Designing an antibody Fv against a PaaI family thioesterase

The target is a PaaI family thioesterase from Gammaproteobacteria: MKDLKEKMKKFLGSKPEFLSILGFEDFSFDEEKNTYSCVFNPTTALTHSNGTIVQGGFVAGMLDSAMSQFILNIHEFKVNPLTLDLDVKYLMSCRPGKLEVHAKILKMGKSIAFTSAEMYQEGNLIARASSTSKLITFR

The starting heavy and light chains, each numbered sequentially: VH: QVQLQQPGAELVKPGASVKLSCKASGYTNTYYTMNWVKQRPGQGLEWIGNVYTFIDLPNYNEKFKNKATLTVDTSSSTAYMQLSSLTSDDSAFYYCVRSSFLKGNYWGQGTLVTVSA VL: EIVMTQAAPSVPVTPGESVSISCRSSKSLLFYFGVILLNWFLQRPGQSPQLLIYRQSRRASGVPDRFSGSGSETAFTLRTSRVEAEDVGVYYCMQTATPQSTFGSGTKLELK

Structure prediction before any mutation:
Amino acid sequence: MKDLKEKMKKFLGSKPEFLSILGFEDFSFDEEKNTYSCVFNPTTALTHSNGTIVQGGFVAGMLDSAMSQFILNIHEFKVNPLTLDLDVKYLMSCRPGKLEVHAKILKMGKSIAFTSAEMYQEGNLIARASSTSKLITFR
Amino acid sequence: QVQLQQPGAELVKPGASVKLSCKASGYTNTYYTMNWVKQRPGQGLEWIGNVYTFIDLPNYNEKFKNKATLTVDTSSSTAYMQLSSLTSDDSAFYYCVRSSFLKGNYWGQGTLVTVSA
Amino acid sequence: EIVMTQAAPSVPVTPGESVSISCRSSKSLLFYFGVILLNWFLQRPGQSPQLLIYRQSRRASGVPDRFSGSGSETAFTLRTSRVEAEDVGVYYCMQTATPQSTFGSGTKLELK
């Protein structure tokens, strides 16, 4: 491995297939609320049971992805946020279909970021998360 | 609705320094970069450097590393660029550019710096 | 340093035509997370530059849908359909894939 930059490119990937798996469709940023939002549309392929409930691990993945994307965008992709912890509260079942995740920065330090996210489906808060990320900078 | 206010002009002598200001107004998020761009009349754009306003982290074009010093005063929402050891080659428009997260860049109207004896 | 090349210094057009403006980078602008960090700006006469396209293909807020961007990791095209008089000016590509961003030399869009 030639340097840290090449190692991180391999880790992050050039086309993140996992976002396609999660049904990621779009992102937006609300300057007034300082909120980064992602639209996901998970299919029945992400469900357990009889095809009605999206598995909790994928819900966590969507929440984590939105928080990490916010950090990446603020740093203009010059920082790799490495998740140190992820705490998820599952409040309602997530169904296949369109949903939104709204991420916020709770605190942005030089080497550590604290983030939160909320997932809404059909106007209902179905999950929320908090996370701590280590910020790896490139030169 | 972000607006960047720059002085219209600065007249300075060779060998002196000048400190250019860029005051942001309007509703803004707290997480942006402030960039500086040089343009001589009738010529192209040159990126000078930026500052990550939330952690005060500057990055410089190597060509300007010993010419420009970039800082931010978050309490006044004002970014600064100091240009040192001025020569006639430094006579140009200087734009501040706020890199707005995902909604595009906001440009000041530029400050015309004229270096004249 | 990444050198950005715009081979055409000017492109003449007739109003209503479609036009493409090209830009090449000396190195790949593909960055982490699969993002291509290439922006397009328009500077109209007497005005500050305006962002048209970011991340190779995304239109900035308020930019008409006649503007589009496409390309590879090192070759980029800005296209505008049905050119209007307000589209006259100098078009710049810019890379932000490294800490030291660089602009292309510019391509002037002129009415015939």
């Amino acid at each position: 491995m030639k340097d840290l930059k090449e190692k991180m490119k391999k880790f992050l990937g050039s086309k993140p297939e996992f976002l396609s798996i999660l049904g990621f469709e779009d992102f937006s940023f609300d300057e007034e609320k300082n909120t980064y939002s992602c639209v996901f549309n998970p299919t029945t392929a992400l469900t357990h049971s009889n095809g009605t409930i999206v598995q909790g691990g994928f819900v966590a993945g969507m929440l984590d992805s939105a928080m990490s994307q916010f950090i990446l965008n603020i740093h203009e992709f010059k920082v790799n946020p490495l998740t140190l912890d992820l705490d998820v509260k599952y409040l309602m079942s997530c169904r296949p279909g369109k949903l939104e995740v709204h991420a916020k920065i709770l605190k942005m330090g030089k080497s550590i970021a604290f983030t939160s996210a909320e997932m809404y489906q059909e106007g209902n808060l179905i999950a929320r998360a908090s996370s701590t990320s280590k910020l790896i900078t490139f030169r | 609705q972000v607006q960047l206010q720059q002085p219209g002009a600065e007249l300075v002598k060779p060998g002196a320094s000048v400190k250019l200001s860029c005051k942001a107004s309007g509703y803004t998020n707290t997480y942006y970069t402030m960039n500086w761009v040089k343009q001589r009349p009738g010529q192209g754009l040159e990126w000078i450097g930026n500052v990550y306003t939330f952690i005060d982290l500057p990055n410089y074009n190597e060509k300007f590393k010993n010419k420009a010093t970039l800082t931010v005063d978050t309490s006044s929402s004002t970014a600064y660029m100091q240009l040192s050891s001025l020569t006639s080659d430094d006579s140009a428009f200087y734009y501040c550019v706020r890199s707005s997260f995902l909604k595009g860049n906001y440009w000041g109207q530029g400050t015309l710096v004229t270096v004249s004896a | 340093e990444i050198v950005m090349t715009q081979a055409a210094p000017s492109v003449p057009v007739t109003p209503g035509e479609s036009v493409s403006i090209s830009c090449r980078s000396s190195k790949s602008l593909l960055f982490y997370f699969g993002v291509i960090l290439l922006n397009w700006f328009l500077q109209r006469p007497g005005q500050s530059p305006q962002l048209l396209i970011y991340r190779q293909s995304r239109r900035a807020s308020g930019v008409p849908d006649r503007f589009s961007g496409s390309g590879s990791e090192t070759a980029f095209t800005l296209r505008t359909s049905r050119v209007e008089a307000e589209d006259v000016g100098v078009y710049y590509c810019m890379q932000t894939a490294t800490p030291q961003s660089t602009f292309g030399s510019g391509t002037k869009l002129e009415l015939k």

All structures and effects here are predictions from a model, so real binding may differ.

Q: What happens with heavy N29S and light F33N?

A: The pair is expected to hurt badly. Light F33 rests against target P16, L19, Q69, L72 and F77, while heavy N29 only grazes the target. The variant cannot be placed reliably, but a small, polar asparagine probably suits that largely hydrophobic patch poorly.

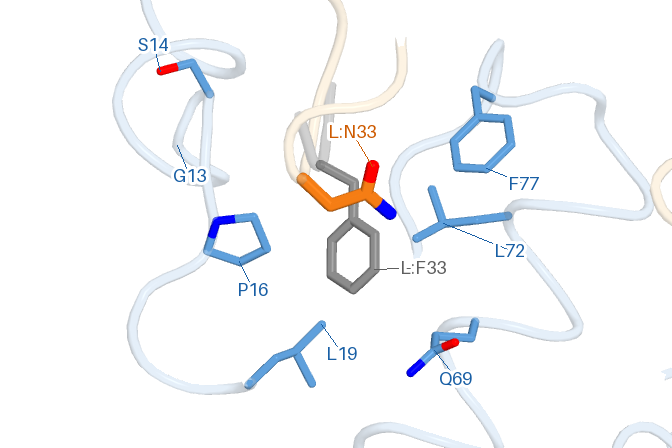
Light F33N laid onto the parent's pose near target L19, L72 and F77, with the old side chain gray, the new one orange and target residues blue. Only one of the repeated predictions is pictured each time, with dashes for its possible hydrogen bonds; only those that persist from model to model count as bonds in the text.

Q: How do heavy F101M and light G34S fare?

A: Little change is expected, and the parent stays. As the binder shifts, heavy 101 trades target F29, N73 and I74 for E76 and F77. Light 34 loses its backbone hydrogen bond to target S14. New contacts, including light V35 against target F27, may offset the losses.

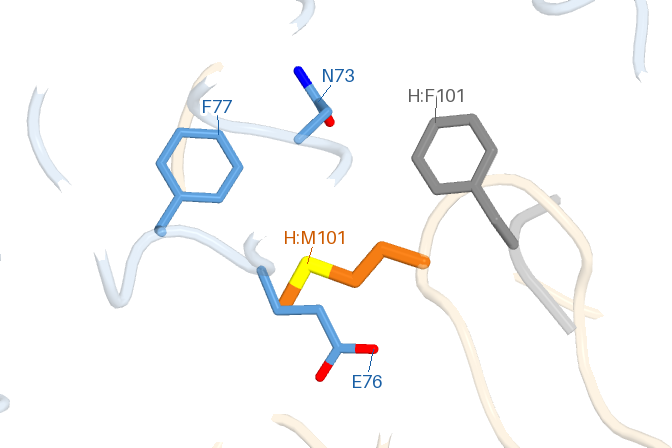
Heavy F101M, with the parent laid onto the new pose, beside target N73, E76 and F77.

Q: What if light F33N comes with light T98Q?

A: This is expected to hurt greatly, and no dependable pose emerges. Light T98 only brushes target K78 in the parent. Suspicion therefore falls again on losing the light F33 ring, although that replacement is never tested alone.

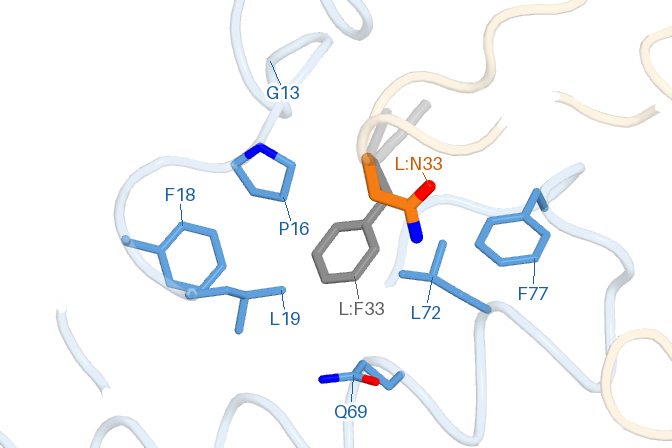
Light F33N overlaid on the parent's pose, with target P16, F18, L19 and F77.

Q: What about light Y32N with light A97M?

A: These too are expected to hurt severely, leaving the binder's position uncertain. In the parent, light Y32 lies against target L12, and light A97 has no stable contact. Asparagine may give up useful aromatic packing, or the larger methionine may crowd its loop.

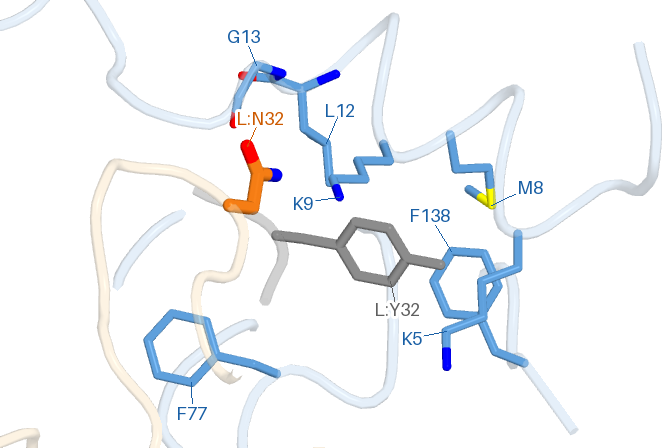
Light Y32N overlaid on the parent's pose, near target K9, L12 and F77.

Q: Do heavy Y52W and heavy Y106I make a difference?

A: They are expected to neither help nor hurt, so the parent remains. The larger tryptophan keeps target H75 and adds K78, V79 and T137, while heavy 106 loses a faint contact with target E31. The binder shifts and light R55 loses its hydrogen bond to target N73, perhaps cancelling part of the gain.

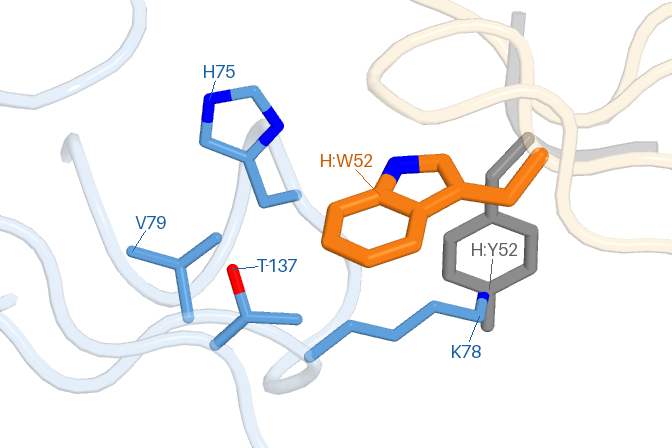
Heavy Y52W, with the parent laid onto the new pose, among target H75, K78, V79 and T137.

Q: What follows from light L37M and light P99R?

A: No real change is expected, and neither is kept. Light 37 makes no lasting contact in either form, and light 99 merely goes from skimming target K78 to skimming F138.

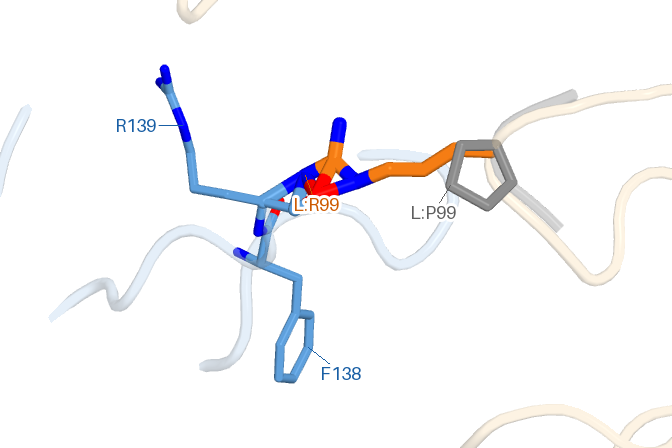
Light P99R, with the parent laid onto the new pose, near target F138 and R139.

Q: How about heavy N29I with heavy F54M?

A: The expected effect is neutral, leaving the parent in place. Methionine retains target I74 and M108 but loses H75, suggesting that a flexible hydrophobic side chain can partly stand in for the ring. Heavy 29 gives up only marginal contacts. Light R58 also loses its salt bridge to target D26, at no evident cost.

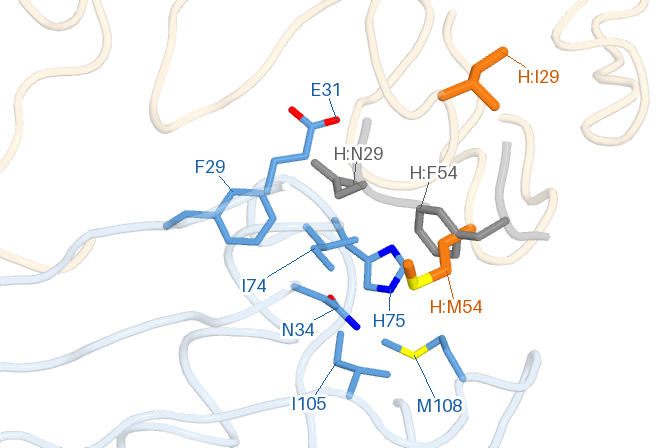
Heavy F54M and N29I, with target F29, N34, I74, H75 and M108.

Q: What do heavy Y52L and heavy S100N do?

A: They are expected to help, and this variant becomes the parent. Leucine keeps target H75 and adds K78. Where serine had no stable contact, heavy N100 reaches target F29 and hydrogen bonds to E31, a good partner for an amide. Heavy N50 replaces heavy S99 in bonding to target E76, and light R55 gains a salt bridge to target D26. Either replacement could be responsible.

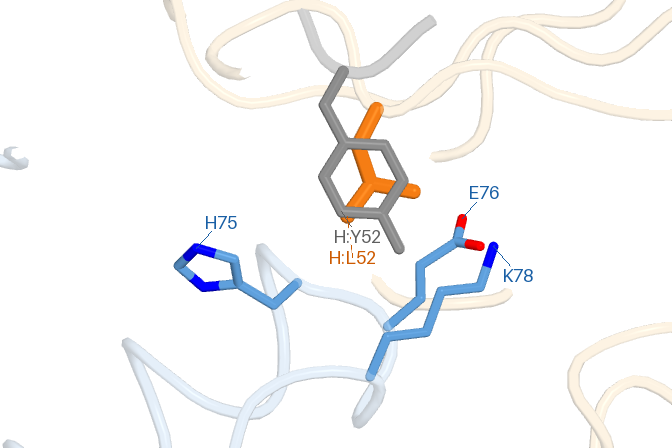
Heavy Y52L beside target H75, E76 and K78.

Q: How does this parent respond to heavy S99I and light F31Q?

A: The replacements are expected to hurt. Isoleucine presses against target E76 but cannot hydrogen bond to its carboxylate, and heavy N50 loses its bond there. Glutamine still meets target F77, though without an aromatic face. The shifted pose also separates heavy L52 from target H75 and heavy F54 from target I74, which may add to the cost.

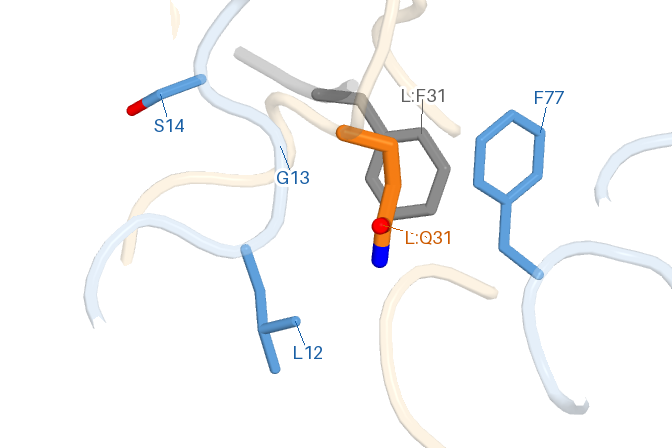
Light F31Q with target L12, G13, S14 and F77.

Q: What comes of heavy L102V and light P99L?

A: Together they are expected to help greatly, and both carry forward. Heavy 102 moves from charged target E76 to F27 and F29, more natural partners for a hydrophobic side chain. Light 99, previously unengaged, now lies against target D3, L4, K5, E76 and K78 and makes a backbone hydrogen bond to D3. Removing proline may free the loop to fit there, though the credit cannot be divided.

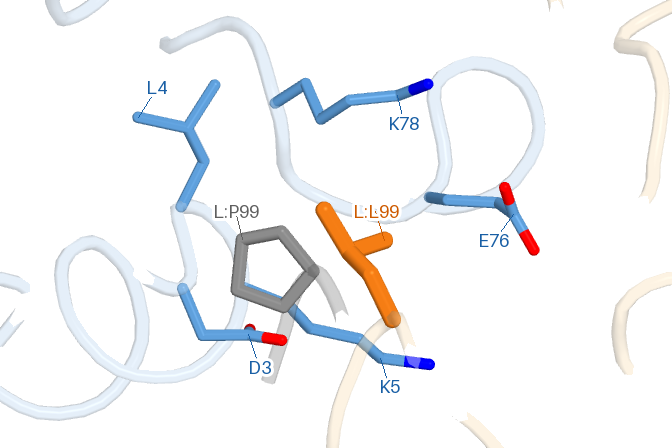
Light P99L among target D3, L4, K5, E76 and K78.

Q: What is the effect of light F31Y and light R58Y?

A: This combination is expected to hurt substantially. Light 31 gains a hydrogen bond to the backbone of target F77 but loses K5 and K9 as the pose moves. At light 58, the salt bridge to target D26 becomes a hydrogen bond. The new bonds seem a poor exchange for packing and charge pairing.

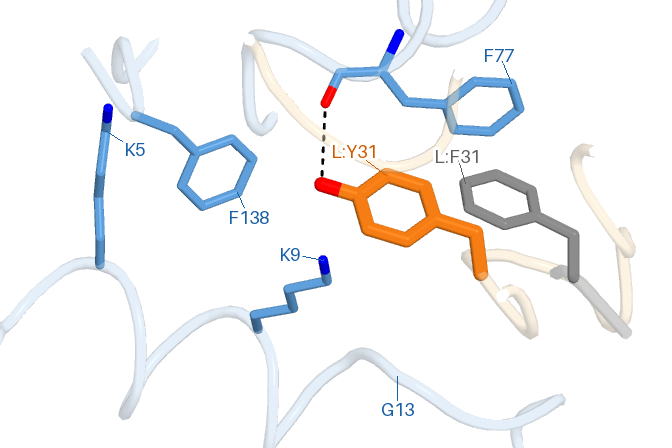
Light F31Y with target K5, K9 and F77.

Q: How do heavy Y27D and heavy N50D turn out?

A: The aspartates are expected to hurt a great deal. Heavy 27 loses its contacts with target E31 and E32. Heavy 50 now puts a negative charge beside target E76, its former hydrogen bond partner. Repulsion from these acidic residues plausibly outweighs gains such as its salt bridge to target K78.

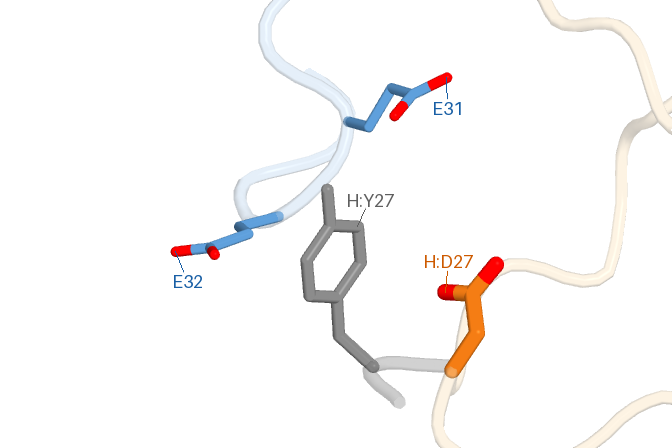
Heavy Y27D near target E31 and E32.

Q: What if heavy F101W is paired with light T98N?

A: The pairing is expected to hurt sharply. Heavy F101 now nestles among target F29, Y36, F70, N73 and I74, whereas tryptophan, possibly too large for that site, ends up on E76 and F77. Light 98 also exchanges target D3 and E6 for K5.

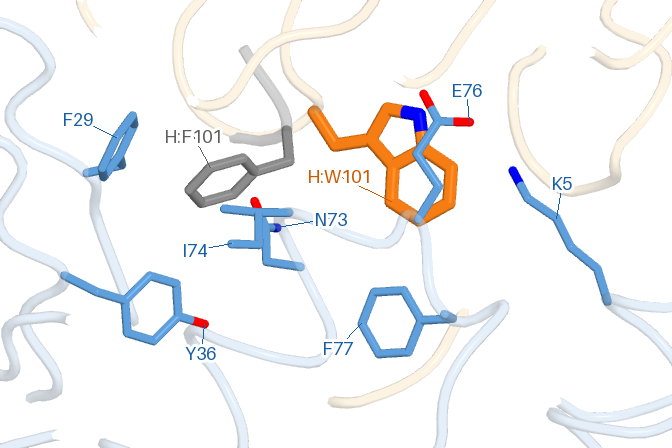
Heavy F101W with target F29, Y36, I74, E76 and F77.

Q: What results from heavy F101Q and heavy V102L?

A: They are expected to hurt markedly. Polar glutamine retains only target N73, and the restored leucine loses valine's contacts with target F27 and F29. The binder shifts, probably because this loop no longer grips the aromatic patch.

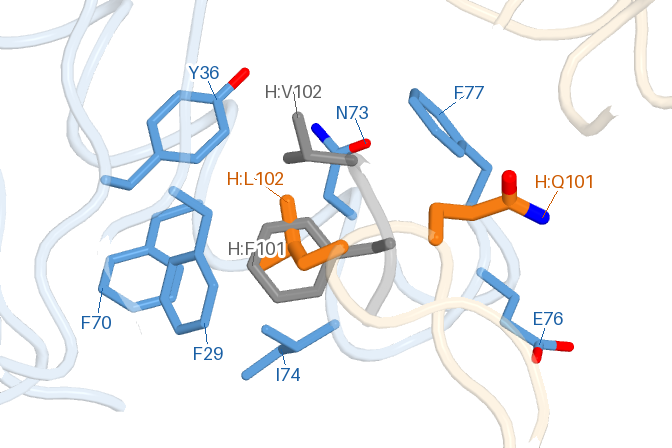
Heavy F101Q and V102L with target F29, Y36, F70 and N73.

The best design carries heavy Y52L, S100N and L102V with light P99L, and is predicted to be far better than the start: VH: QVQLQQPGAELVKPGASVKLSCKASGYTNTYYTMNWVKQRPGQGLEWIGNVLTFIDLPNYNEKFKNKATLTVDTSSSTAYMQLSSLTSDDSAFYYCVRSNFVKGNYWGQGTLVTVSA VL: EIVMTQAAPSVPVTPGESVSISCRSSKSLLFYFGVILLNWFLQRPGQSPQLLIYRQSRRASGVPDRFSGSGSETAFTLRTSRVEAEDVGVYYCMQTATLQSTFGSGTKLELK

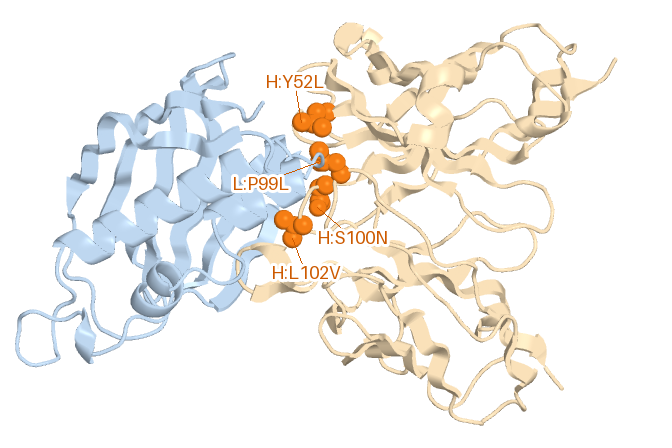
The final complex, with the target pale blue, the binder pale orange and the replaced side chains as orange spheres.

The predictions favor well-fitted hydrophobic side chains on the target's nonpolar patches. Heavy F101 and V102 cover the area around target F27, F29 and Y36, and the rings of light F31, Y32 and F33 surround target F77. Heavy L52 and F54 meet target H75, while light L99 reaches the target's N-terminal residues. In the starting design, methionine appears tolerable at heavy 54 and 101.

Around these, the predictions favor complementary partners for the target's acids: amides at heavy 50 and 100 for target E76 and E31, and arginines at light 55 and 58 for target D26. They argue against small polar residues in place of the light-chain rings, tyrosine at light 31 and 58, tryptophan or glutamine at heavy 101, and negative charge near target E31 or E76. Because the replacements come in pairs, each preference at a single position remains an inference.